Reading a minibinder interface on a Gemmatimonas lipoprotein

The target is a Gemmatimonas lipoprotein, possibly just one domain of it: MTAATALLVACSSSGTAAGPADTPRSQSVRIGQVIQPTSGAPSFSLLSVDQDSRCPRSVVCVRMGDVDVTLGYRVGGGATVPFTLRWGAPPSDTVIAGTRVSLDSVTPWPETPGSRPPTEGYTAWLTLKAHP

The starting design is a 90-residue minibinder: RKLVLYDENGDELDVNLALDPKTGRLYIFDRDDGLWVEVDPDNPDQRDVYDAIRAIFASPSATDIVIAADGQAWIILADGSIKIIKIVLN

The site is mostly target loop, running from Gln51 to Asp66, with Asp68 and Arg86 on strands and Pro113 nearby. The binder's second strand lies along the target's Val59 to Arg63, paired through backbone hydrogen bonds. Every structure and every effect on binding here is computed, not measured.

If we swap in F29L and F57Y, does the binder hold the target any differently? Result: Yes, its predicted hold weakens. Binder Phe29 covers the target's Gln51, Asp52 and Ser53, while leucine reaches only Ser53. Binder Phe57, on a helix, rests against the target's Val60, Cys61 and Val62, but tyrosine finds no lasting contact, and the pose moves. Either loss could be responsible, and we keep the starting design.

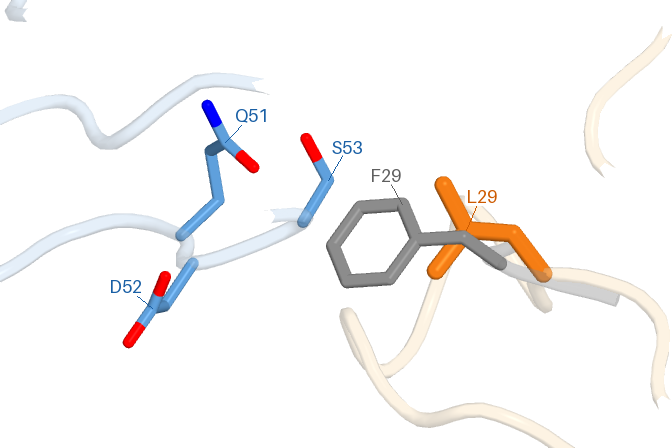
F29L beside the target's Gln51, Asp52 and Ser53, with the old side chain gray, the new one orange and target residues blue. In every panel, a dashed line is a polar contact in that particular model; the discussion ignores those that don't recur across predictions.

Is R31N with W36H favourable or unfavourable for binding? Result: Neither; the prediction looks neutral. Binder Arg31 gives up salt bridges to the target's Asp66 and Asp68, and His36 loses the tryptophan's contact with target Pro56 and Pro113. The binder shifts, however, and Asn31 hydrogen-bonds to the target backbone at Asp52, Arg54 and Gly114, which may compensate. Neither substitution is kept.

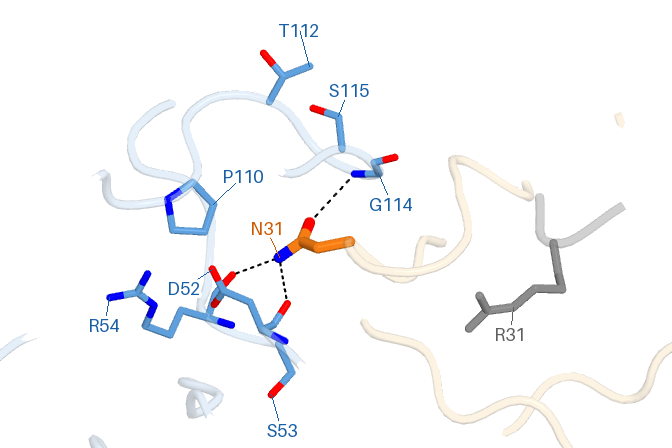
R31N near the target's Asp52, Arg54 and Gly114, with the old binder laid onto the new pose.

Will L19I with R31A let the binder engage the target more strongly? Result: No, less strongly in the model. Binder Ile19 preserves the backbone pairing with target Val60. Ala31 only grazes target Gln51, losing arginine's hydrogen bond and salt bridges. Unlike asparagine, alanine has no polar side chain to offer instead, a plausible cause, though L19I may contribute.

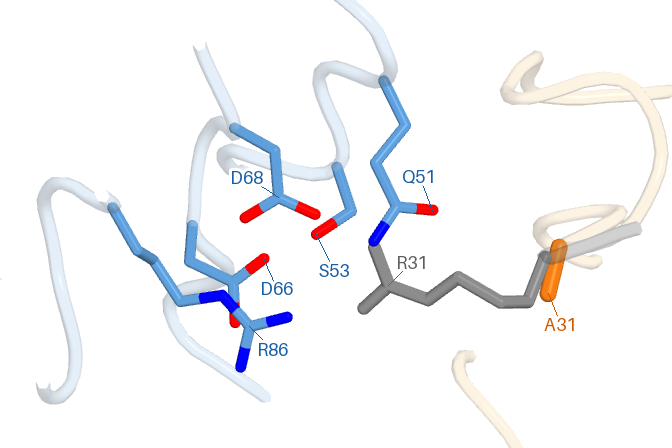
R31A with the target's Gln51, Asp66, Asp68 and Arg86.

Is N16Y affinity-enhancing, affinity-reducing or affinity-neutral? Result: Affinity-reducing, as computed. Binder Asn16 hydrogen-bonds to the target backbone at Ser53 and Arg63. Tyrosine trades those bonds for contact with Ser53, Arg63 and Gly65 and a hydrogen bond to Asp66, all on the target. The small amide seems to suit this spot better than a bulky ring.

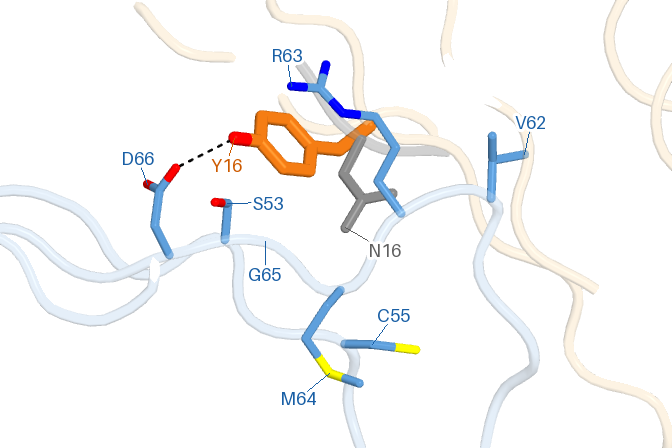
N16Y among the target's Ser53, Arg63, Gly65 and Asp66.

Quick check on L35Y: gain, loss or wash? Result: A predicted wash. Binder Leu35, on the fourth strand, only brushes target Arg116, and tyrosine makes no consistent contact. There seems little to gain or lose here, and the starting design stands.

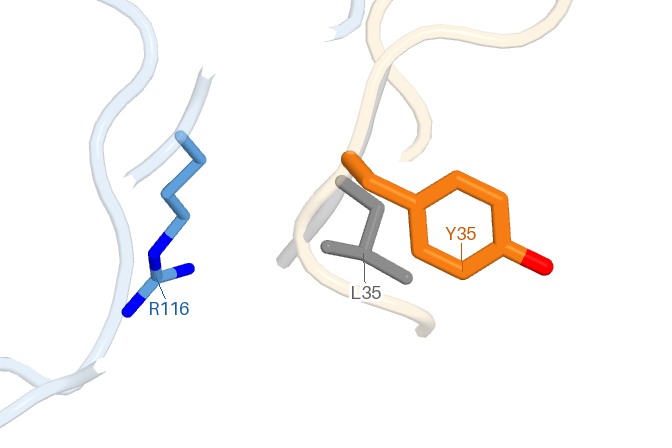
L35Y near the target's Arg116.

If we bring in D14T and Y27N, does the binder's grip change? Result: Not really; it is modelled as about the same. Binder Asp14 forms a salt bridge with target Arg86 but sits near the like charge of target Asp66. Threonine removes attraction and repulsion together, so the two may cancel. Binder Asn27 still touches target Pro113, as the tyrosine does. We keep neither substitution.

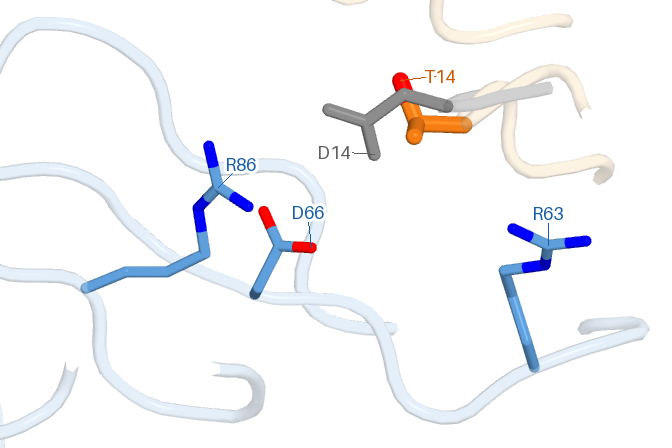
D14T with the target's Arg63, Asp66 and Arg86.

Would you call E12F with D20V favourable or unfavourable? Result: Unfavourable, by prediction. Binder Glu12 loses its salt bridge to target Arg63, which phenylalanine hardly reaches, while binder Val20 keeps aspartate's contact with target Val59. It is tempting to blame the bridge, but it also vanishes in neutral variants, so the contacts leave the cause open.

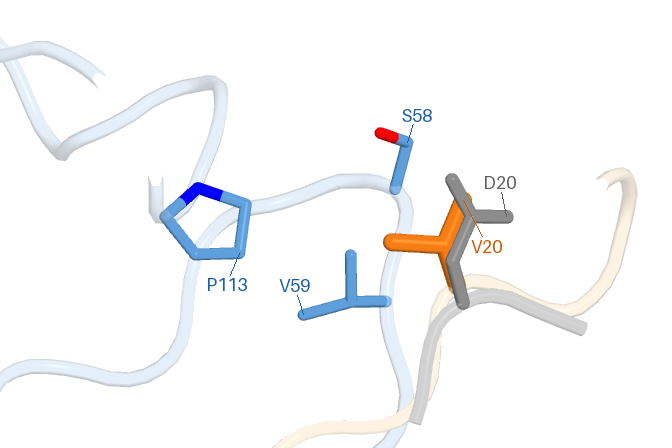
D20V beside the target's Ser58, Val59 and Pro113.

Will F29G with F57N make the binder engage more strongly? Result: No, predicted engagement is far weaker. The complex cannot be modelled reliably, so there are no new contacts to read. Both binder rings are gone, and glycine in a strand or asparagine at a hydrophobic contact might also unsettle the fold.

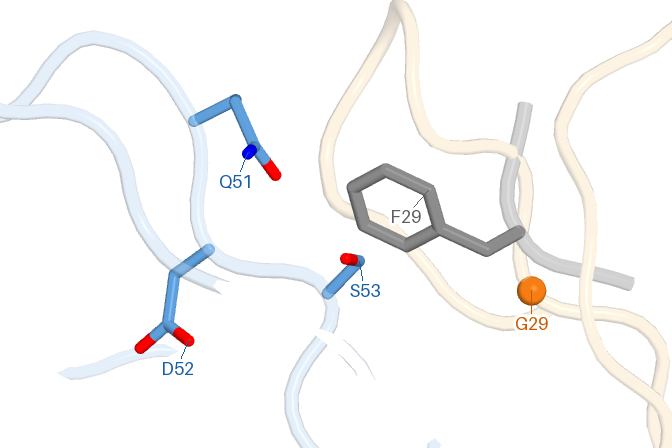
F29G with the target's Gln51, Asp52 and Ser53.

How would you categorise N16Y with L17F: enhancing, reducing or neutral? Result: Strongly affinity-reducing in the model. Binder Tyr16 again loses asparagine's bonds to the target backbone. Binder Phe17 keeps leucine's backbone pairing and side-chain contact with target Val62. The contacts do not explain why the pair fares worse than N16Y alone.

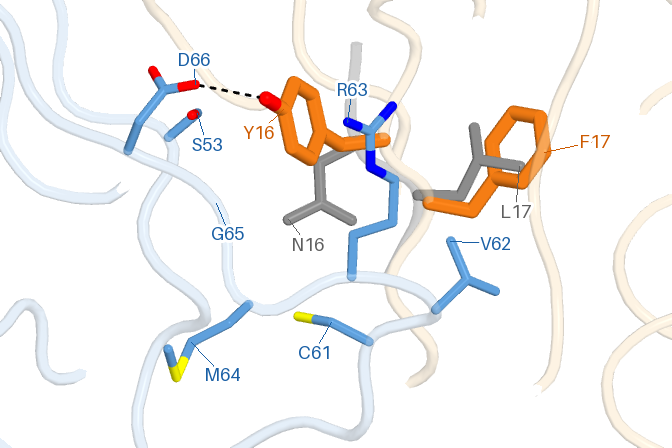
N16Y and L17F with the target's Ser53, Val62, Arg63 and Asp66.

L17I with D20E: gain, loss or wash? Result: A wash, as computed. These are conservative substitutions. Binder Ile17 still pairs with and leans on target Val62, and binder Glu20 still meets target Val59. The starting design remains the best design so far.

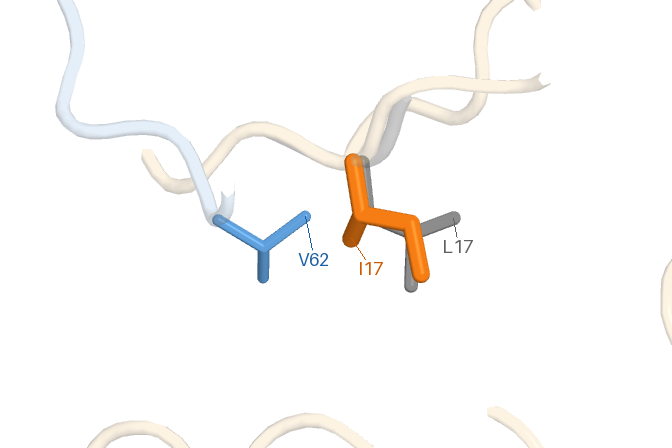
L17I against the target's Val62.

With L13R and A18D swapped in, does the binder hold on any differently? Result: Yes, its predicted hold is much weaker. No trustworthy pose emerges. In the starting design, binder Leu13 bonds to target Arg63 through its backbone, and binder Ala18 rests on target Val59. A positive charge near Arg63 or a carboxylate against valine could each be costly, but we cannot separate them.

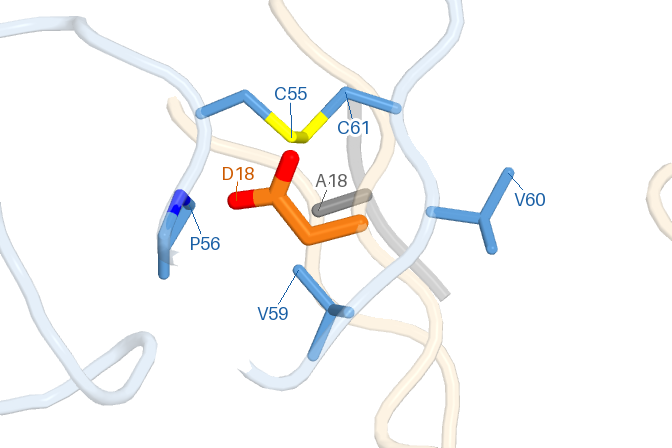
A18D near the target's Pro56, Val59, Val60 and Cys61.

Is R1M with D14R favourable or unfavourable? Result: Favourable, the model predicts. Binder Arg14 forms salt bridges with the target's Asp66 and Asp68, turning a repulsion into an attraction, although it now lies against the like charge of target Arg86. Binder Met1 just grazes target Val62, where arginine has no stable contact. The charge reversal is the likelier cause, but it is not isolated. Both substitutions carry forward into the best design so far.

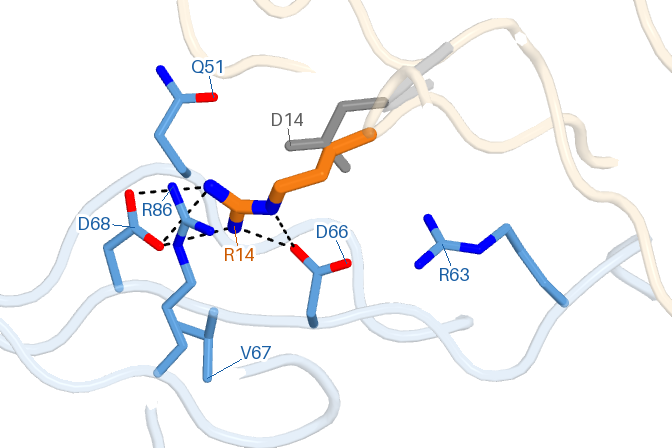
D14R with the target's Asp66, Asp68 and Arg86.

Will F29A let the binder engage more strongly? Result: No, far less strongly by prediction. Binder Ala29 touches target Ser53 but cannot reach Gln51 or Asp52, and binder Arg31 loses its backbone hydrogen bond to target Gln51. This substitution comes alone, so it shows that Phe29 matters, probably because its broad ring covers this stretch of loop.

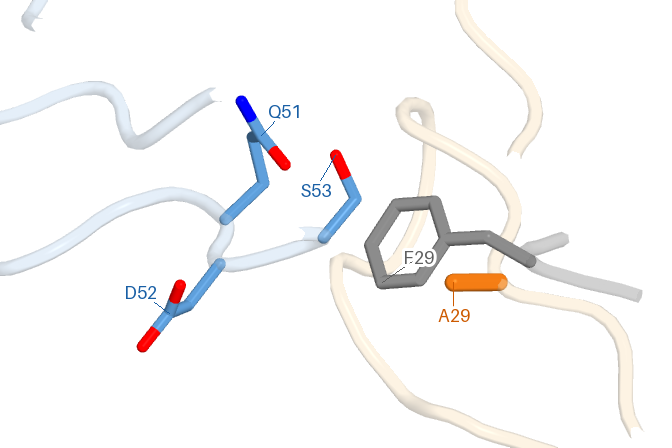
F29A beside the target's Gln51, Asp52 and Ser53.

Does K2H with P21A enhance affinity, reduce it or leave it alone? Result: It is computed to be affinity-neutral. Binder His2 skims target Val62 just as lysine does. Binder Ala21 drops proline's contact with target Val60, which therefore seems dispensable. Neither is kept.

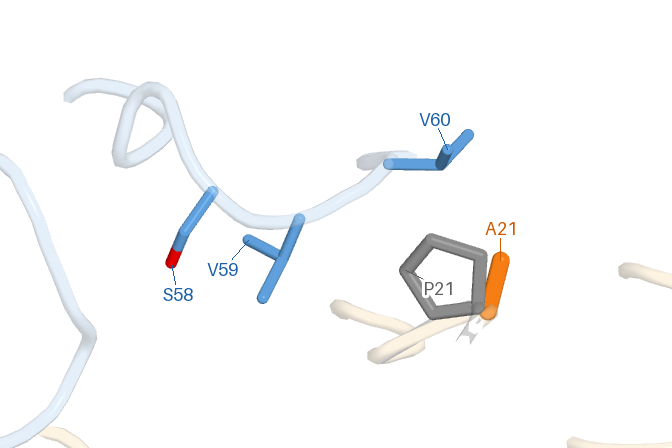
P21A near the target's Ser58, Val59 and Val60.

What about L19K with F29S: gain, loss or wash? Result: A predicted loss. Binder Lys19 maintains the backbone pairing with target Val60, but Ser29 scarcely reaches target Ser53. That fits the other variants lacking Phe29, though the lysine's share is unknown.

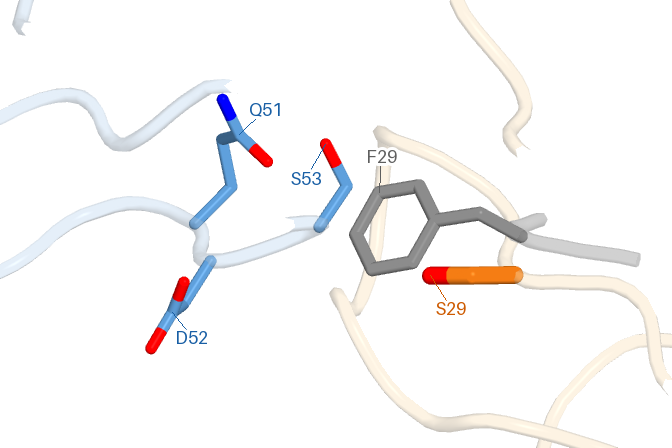
F29S with the target's Gln51, Asp52 and Ser53.

If we swap in K2N and L17F, does the hold change? Result: Yes, the binder is predicted to hold on better. Binder Asn2 gains backbone pairing with target Val62, and Phe17 keeps leucine's contacts with that same valine. Binder Leu5 and the backbone of Arg14 also pick up target Arg63. Neither substitution can claim the credit alone, and the poor showing of L17F beside N16Y suggests that context matters. Both join the best design so far.

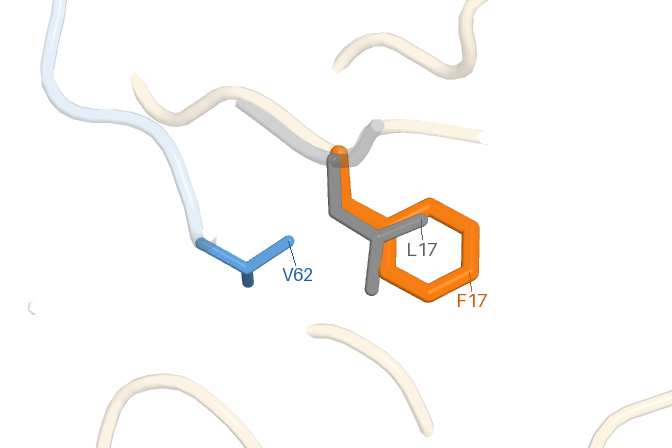
L17F against the target's Val62.

Is L3I favourable or unfavourable? Result: Neither; it looks neutral in the model. At binder position 3, isoleucine and leucine both pair with the backbone of target Val62 and lie against its side chain. Either hydrophobic shape seems to serve, and leucine stays.

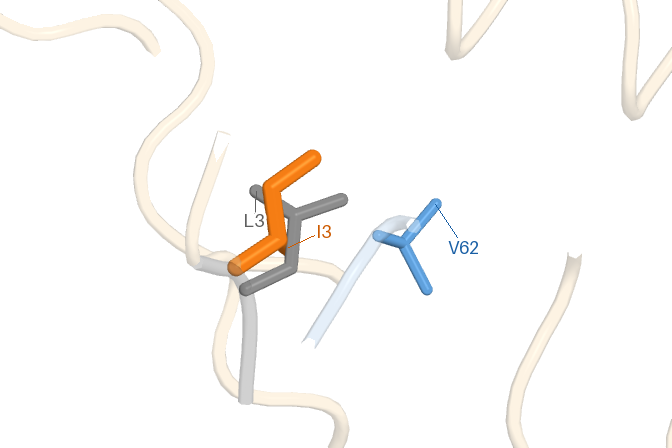
L3I beside the target's Val62.

Will R14H let the binder engage the target more strongly? Result: Yes, more strongly, as computed. Binder His14 gives up the salt bridges to target Asp66 and Asp68, but hydrogen-bonds to Asp66, lies against Asp66 and Arg86, and keeps the backbone bond to target Arg63. A largely uncharged ring probably suits this mixed patch because it bonds without repelling Arg86. Binder Asn2 also gains a hydrogen bond to the backbone of target Met64. The substitution is kept.

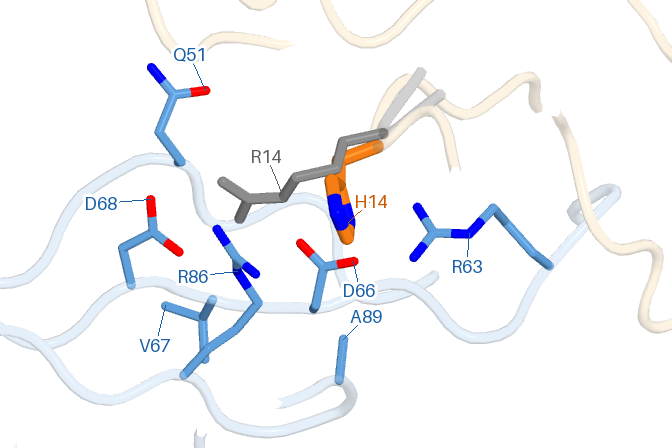
R14H with the target's Arg63, Asp66, Asp68 and Arg86.

The best design overall carries R1M, K2N, D14H and L17F. It has a confidently modelled interface and is predicted to bind far better than the start: MNLVLYDENGDELHVNFALDPKTGRLYIFDRDDGLWVEVDPDNPDQRDVYDAIRAIFASPSATDIVIAADGQAWIILADGSIKIIKIVLN

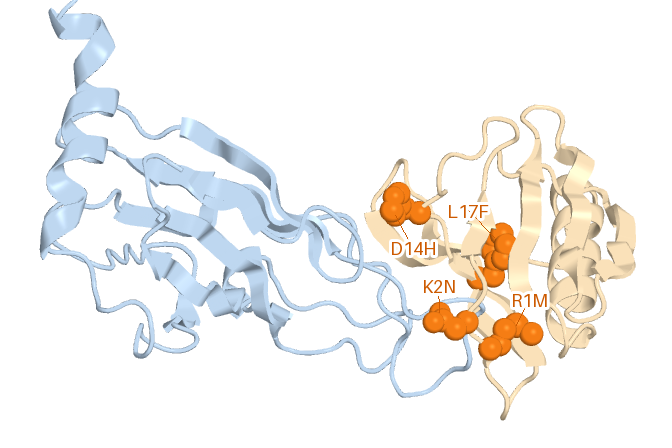
The whole final complex, with the target pale blue, the binder pale orange and the side chains that differ from the start as orange spheres.

What, then, does this target want? The predictions favour backbone pairing from binder positions 17 and 19 to the target's Val62 and Val60, with hydrophobic side chains at binder positions 3 and 17 around Val62. They favour Phe29 over the target's Gln51 to Ser53, and Asn16 for its bonds to the target backbone. At binder position 14, between target Asp66 and Arg86, they favour histidine over a fully charged side chain.

On weaker evidence, from paired substitutions, they favour keeping the binder's Phe57, Ala18 and a hydrogen-bonding side chain at position 31, while positions 21, 27 and 35 appear tolerant. They argue against shrinking Phe29, putting tyrosine at 16, or adding charges at 13 and 18 together.